# Mutations in an antibody Fv against a thioesterase domain-containing protein

The target was a thioesterase domain-containing protein from Alphaproteobacteria.

Target sequence: MKLGEFTLPISISFGHCDPAAIVFYPNYFRWFDRCFHTFLAERAGGHKAICAQLGAKGIGLIDVKANFPSPAVEGDEMSLVLSIEKWSDKTLTLGYEGKVGDRVVVSGSEIRGLFIQKDGRMRAGEMAPLRALLDPLP

Starting Fv, numbered sequentially along each chain: VH: QVQLQESGAGLVKPSETLSLTCGVAGGSIGFHNYSWIRQPPGKGLEWIGEIFYEGTTNYNPSLKSRVTISVDTSKSQFSLKLSSVTAADTAVYYCARGDLLNWDNSYLLYWGQGTLVTVSS VL: DIQMTQSPSILSASVGDRVTITCRASQSVSKYLAWYQQKPGKAPTLVIYDASNLQSGVPSRFSGTESGTEFTLTISSLQPDDFATYYCQQVKSAPLTFGQGTKLEIK

All structures, and all verdicts on whether a mutation strengthened, weakened or maintained binding, came from computation rather than measurement.

## Glycine in place of light Lys92

The first candidate put glycine in place of light Lys92, in CDR-L3, and underperformed the starting design in silico. The lysine had formed a salt bridge with the target's Asp119, while its backbone hydrogen-bonded to target Arg123. The mutant could not be placed reliably on the target, so its contacts were unknown. Glycine has no charge to offer and loosens the backbone, and either might have mattered.

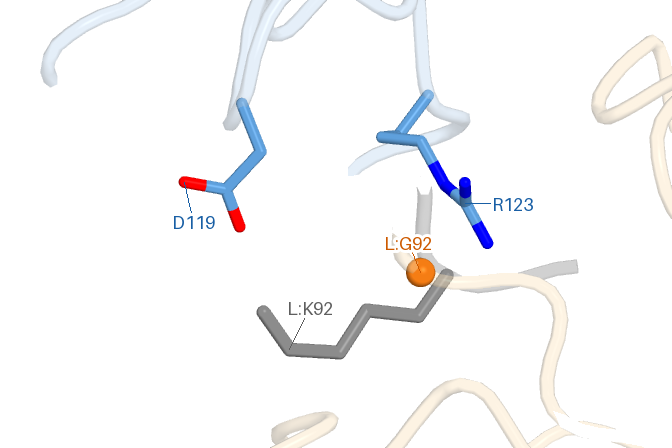
Glycine in place of light Lys92, with the old side chain in gray, the new residue in orange, and target Asp119 and Arg123 in blue. Only one of the repeated predictions is pictured each time, with dashes for its possible hydrogen bonds; the text counts only contacts that most of the models share.

## Tyrosine in place of light Lys92

Tyrosine in place of light Lys92 also came out behind in the prediction, leaving the starting design as the running best. Again there was no dependable model of the complex. Since a large side chain and the absence of one both fell short, the likeliest common cause was the loss of a flexible, positive group beside target Asp119.

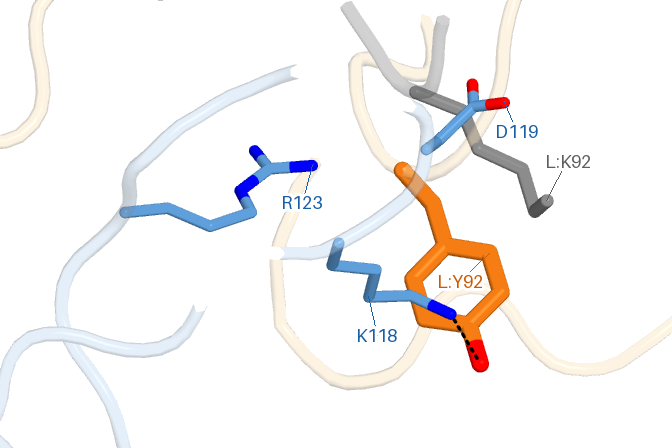
Tyrosine in place of light Lys92, near target Lys118, Asp119 and Arg123.

## Valine in place of heavy Asn105

Valine in place of heavy Asn105, in CDR-H3, gave a large predicted gain, and this candidate became the running best. The asparagine had made no consistent contact with the target, whereas the valine lay against target Arg123, whose aliphatic stem can suit a small hydrophobic neighbor.

The Fv also shifted on the target. Heavy Phe31 left target Leu61 and picked up Gly113, Phe115 and Ala124. Heavy Leu100 came away from target Ile62, and heavy Asp104 lost its salt bridge with target Arg123. The benefit may therefore have owed as much to the new seating as to the valine's own contact.

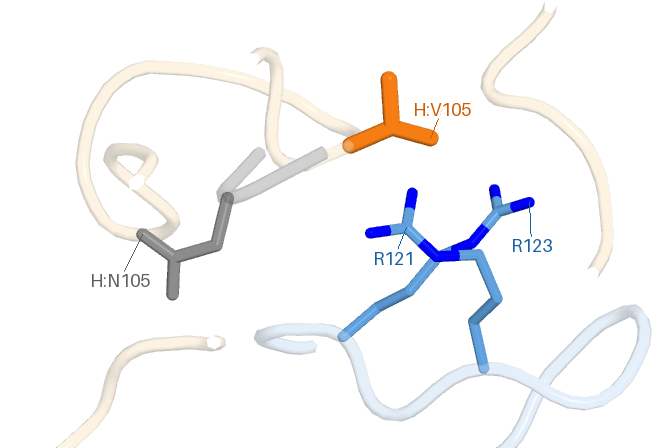
Valine in place of heavy Asn105, near target Arg121 and Arg123, with the old binder superposed on the new pose.

## Histidine in place of light Lys92

With heavy Val105 carried forward, histidine in place of light Lys92 was predicted to be severely damaging. In the running best, the lysine rested against target Asp119 and kept its backbone hydrogen bond to target Arg123. The histidine candidate yielded no trustworthy binding geometry. Shorter and mostly neutral, histidine probably shared the shortcoming of glycine and tyrosine, although the lysine's contact was no longer a salt bridge in this model.

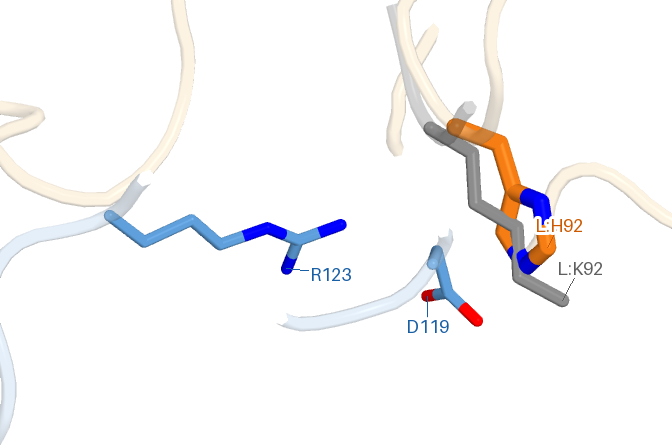
Histidine in place of light Lys92, superposed on the earlier design's pose beside target Asp119 and Arg123.

## Arginine in place of heavy Asn33

The next candidate carried arginine in place of heavy Asn33, in CDR-H1, and came out far behind in the prediction. The asparagine had hydrogen-bonded to the backbone of target Met122. The arginine complex was too uncertain to interpret, but a long, positive side chain was plausibly hard to accommodate near target Arg121 and Arg123.

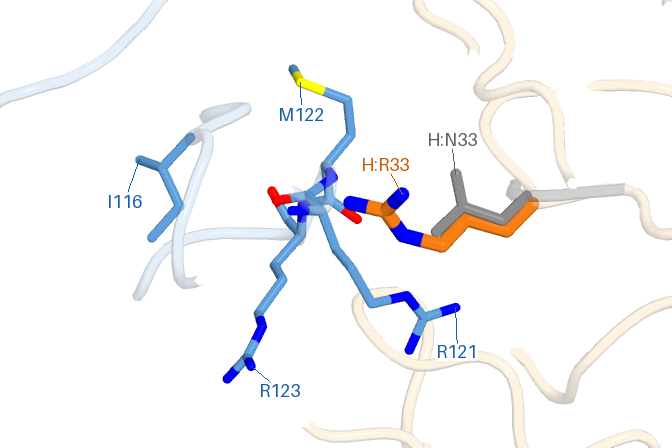
Arginine in place of heavy Asn33, superposed on the earlier design's pose with target Ile116, Arg121, Met122 and Arg123.

## Phenylalanine in place of heavy Asn33

Phenylalanine in place of heavy Asn33 produced a large predicted loss. The ring traded the asparagine's hydrogen bond for nonpolar contact with target Met122. Heavy Phe31 gained target Gly60 but lost Gly113 and Ala124, heavy Glu54 parted from target Phe115, and heavy Trp103 reached target Ile62 and Thr91. The ring may have been too bulky to fit without disturbing its neighbors.

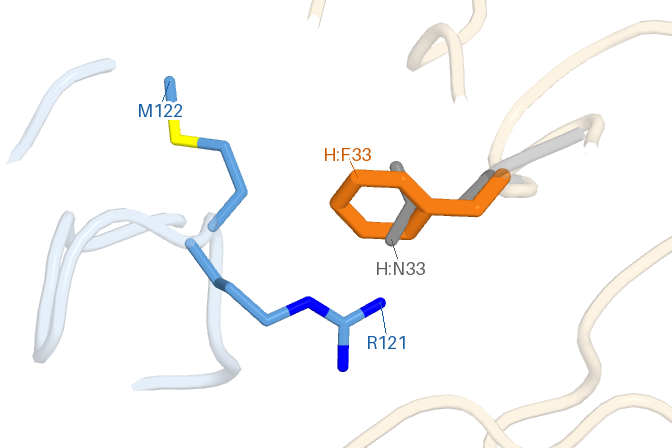
Phenylalanine in place of heavy Asn33, near target Arg121 and Met122, with the old binder superposed on the new pose.

## Glutamate in place of heavy Asn33

With glutamate in place of heavy Asn33, the Fv underperformed the running best in silico. Locally the chemistry looked attractive: the glutamate kept the hydrogen bond to the backbone of target Met122, leaned on that residue and added a salt bridge with target Arg121. However, heavy Phe31 lost target Ile62, Gly113 and Ala124 while gaining Gly60. That displacement seemed to outweigh both the salt bridge and the new contacts made by heavy Leu100 and Trp103.

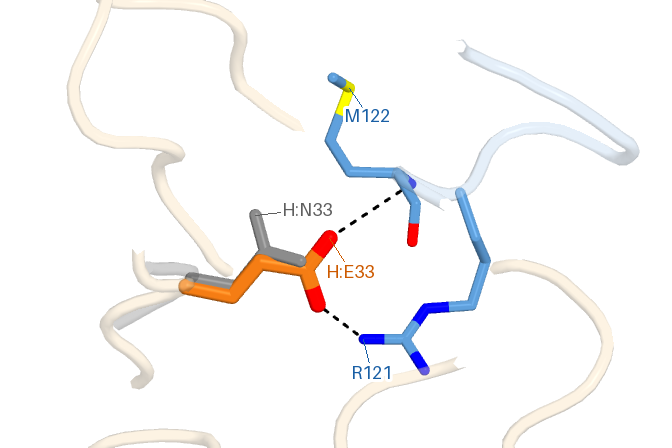
Glutamate in place of heavy Asn33, near target Arg121 and Met122, with the old binder superposed on the new pose.

## Asparagine in place of light Tyr32

Asparagine in place of light Tyr32, in CDR-L1, fell far behind the running best in the prediction. The tyrosine had only grazed target Arg123, and the mutant could not be positioned with any certainty. So slight a contact did not explain the size of the loss, though the ring may also have supported the neighboring loops.

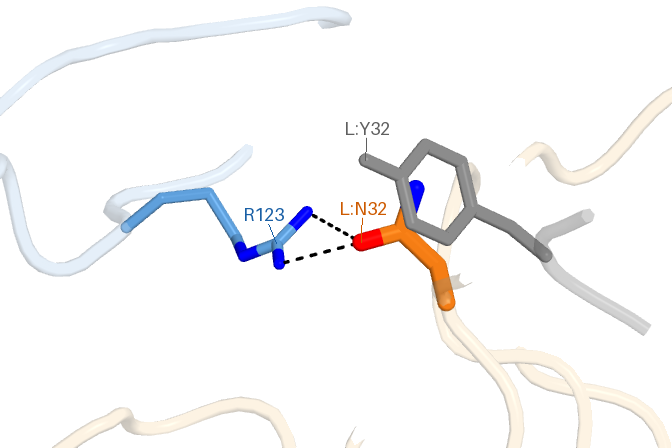
Asparagine in place of light Tyr32, beside target Arg123.

## Isoleucine in place of heavy Asn33

Isoleucine in place of heavy Asn33 was predicted to be advantageous, and it joined heavy Val105 in the running best. Like phenylalanine, it exchanged the hydrogen bond for nonpolar contact with target Met122, but it cost heavy Phe31 nothing. A close approach of like charges, heavy Asp104 and target Glu126, also disappeared. Taken together, the mutations here suggested room for a moderately sized hydrophobic side chain, with little tolerance for charge or an aromatic ring.

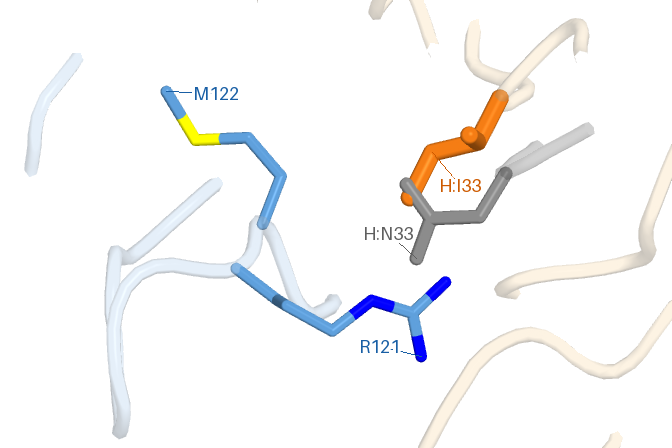
Isoleucine in place of heavy Asn33, beside target Arg121 and Met122.

## Serine in place of heavy Phe31

Putting serine in place of heavy Phe31, in CDR-H1, led to a predicted loss. The phenylalanine had covered a nonpolar patch on the target's strands, made of Gly60, Ile62, Gly113, Leu114, Phe115 and Ala124. Serine touched target Gly60, Leu61 and Phe115 and hydrogen-bonded to the Leu61 backbone, while heavy Tyr53 lost its own bond to that backbone. Glycines in a sheet leave a hollow that a ring can fill, and the new polar contacts apparently did not compensate for vacating it.

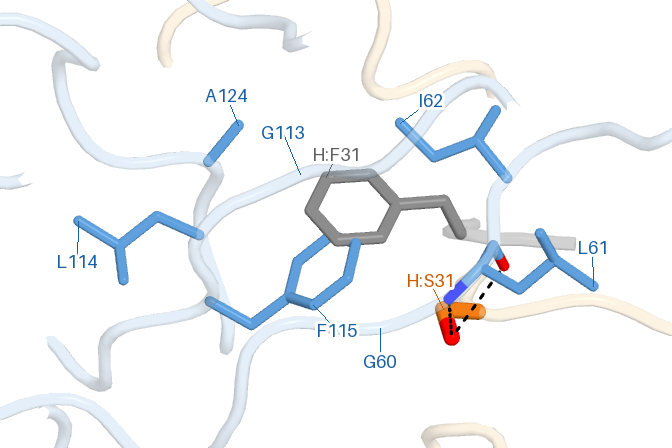
Serine in place of heavy Phe31, among target Gly60, Leu61, Ile62, Gly113, Leu114, Phe115 and Ala124.

## Tyrosine in place of heavy Leu100

Tyrosine in place of heavy Leu100, in CDR-H3, underperformed by a wide margin in silico. The leucine had merely brushed target Lys90, Met122, Arg123 and Ala124. Tyrosine pressed against target Phe115, Met122 and Arg123 and hydrogen-bonded to the Met122 backbone, and heavy Asp104 regained its salt bridge with target Arg123. Yet heavy Phe31 lost target Ile62, Gly113 and Leu114, which was probably the more important change.

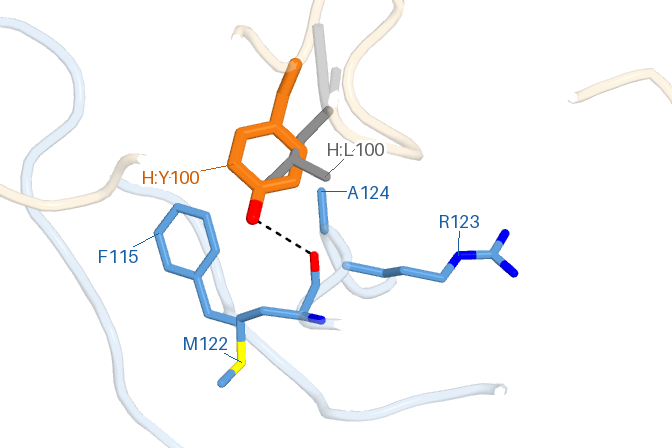
Tyrosine in place of heavy Leu100, near target Phe115, Met122, Arg123 and Ala124.

## Phenylalanine in place of heavy Trp103

The candidate with phenylalanine in place of heavy Trp103, also in CDR-H3, came out ahead in the prediction and became the running best. Both residues hydrogen-bonded to target Lys90 through their own backbone, so the contacts offered no explanation. The tryptophan no longer made the broad nonpolar contact it had in the starting design, and a smaller ring was perhaps easier to accommodate.

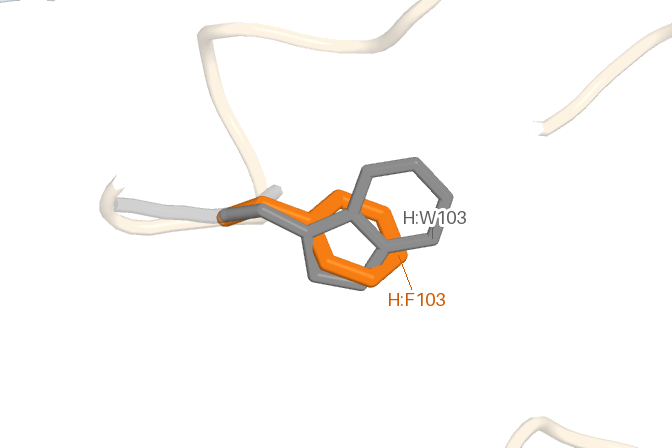
Phenylalanine in place of heavy Trp103, with no target residue near enough to be drawn.

## Serine in place of heavy Phe31, alongside heavy Phe103

Serine in place of heavy Phe31, now tested with heavy Phe103 present, was again predicted to be damaging. Of the phenylalanine's target partners, serine retained only Phe115, and it added a hydrogen bond to the backbone of target Leu61. Heavy Leu100 gained contact with target Phe115, but heavy Glu54 lost it, and heavy Thr56 left target Met122. Uncovering the nonpolar patch remained the likeliest cause.

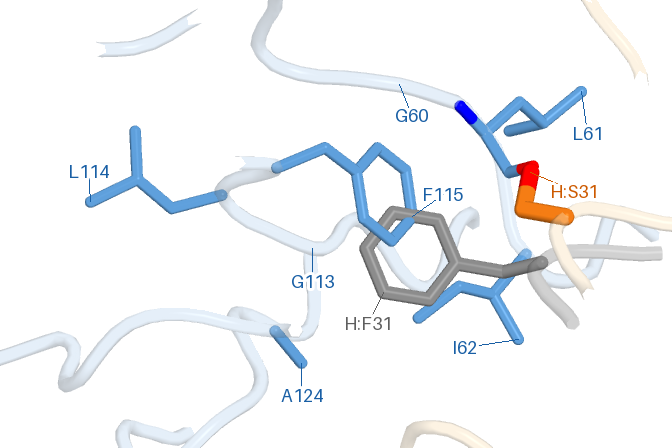
Serine in place of heavy Phe31, shown with target Gly60, Leu61, Ile62, Gly113, Leu114, Phe115 and Ala124.

## Asparagine in place of heavy Leu100

Asparagine in place of heavy Leu100 brought a large predicted loss. Whereas the leucine had skimmed target Lys90 and Met122 through Ala124, the asparagine sat against target Ile62 and hydrogen-bonded to Asp63. Heavy Phe31 and His32 gained hydrogen bonds to the target backbone, but Phe31 lost target Ile62, Gly113 and Leu114, just as it had with tyrosine here. Leucine thus seemed to matter by allowing that ring to stay seated.

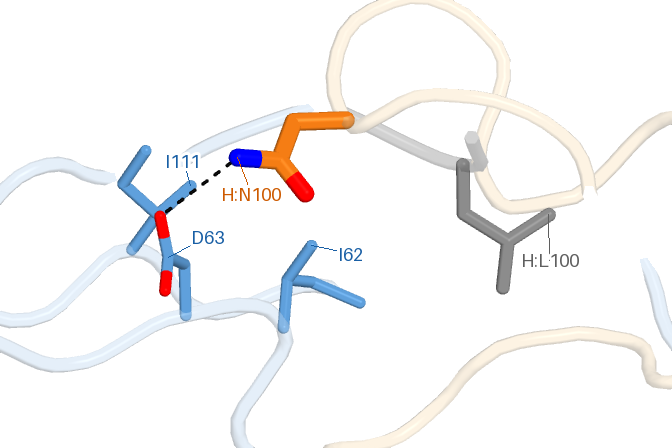
Asparagine in place of heavy Leu100, near target Ile62, Asp63 and Ile111, with the old binder superposed on the new pose.

## Heavy Ile33, Phe103 and Val105 together

The best design overall carried isoleucine in place of heavy Asn33, phenylalanine in place of heavy Trp103 and valine in place of heavy Asn105. It far outperformed the starting design in silico, and its interface was modelled with confidence.

Final sequence: VH: QVQLQESGAGLVKPSETLSLTCGVAGGSIGFHIYSWIRQPPGKGLEWIGEIFYEGTTNYNPSLKSRVTISVDTSKSQFSLKLSSVTAADTAVYYCARGDLLNFDVSYLLYWGQGTLVTVSS VL: DIQMTQSPSILSASVGDRVTITCRASQSVSKYLAWYQQKPGKAPTLVIYDASNLQSGVPSRFSGTESGTEFTLTISSLQPDDFATYYCQQVKSAPLTFGQGTKLEIK

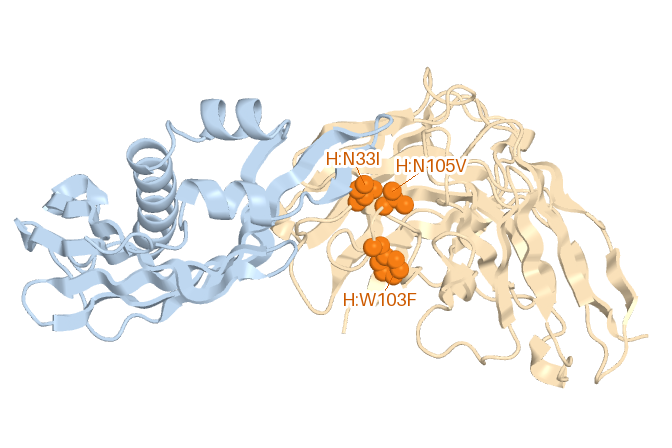
The whole final complex, with the target in pale blue, the binder in pale orange and the side chains that differ from the start as orange spheres.

The predictions favored an aromatic ring at heavy 31, covering the target's strands around Ile62, Gly113 and Phe115. They also preferred a medium aliphatic side chain at heavy 33 against target Met122, a small hydrophobic one at heavy 105 against target Arg123, leucine at heavy 100, and phenylalanine over tryptophan at heavy 103. In the light chain, they favored keeping Lys92 beside target Asp119, and Tyr32, which in the final model lay against target Arg123 and hydrogen-bonded to it. Heavy Glu50 formed a salt bridge with target Arg121 and heavy Phe52 contacted target Phe115 and Met122, though neither position was varied.

The predictions disfavored charge or aromatic bulk at heavy 33, serine at heavy 31, and every replacement tried for heavy Leu100, light Tyr32 and light Lys92. Added hydrogen bonds and salt bridges brought no predicted gain when heavy Phe31 lost part of its nonpolar seat.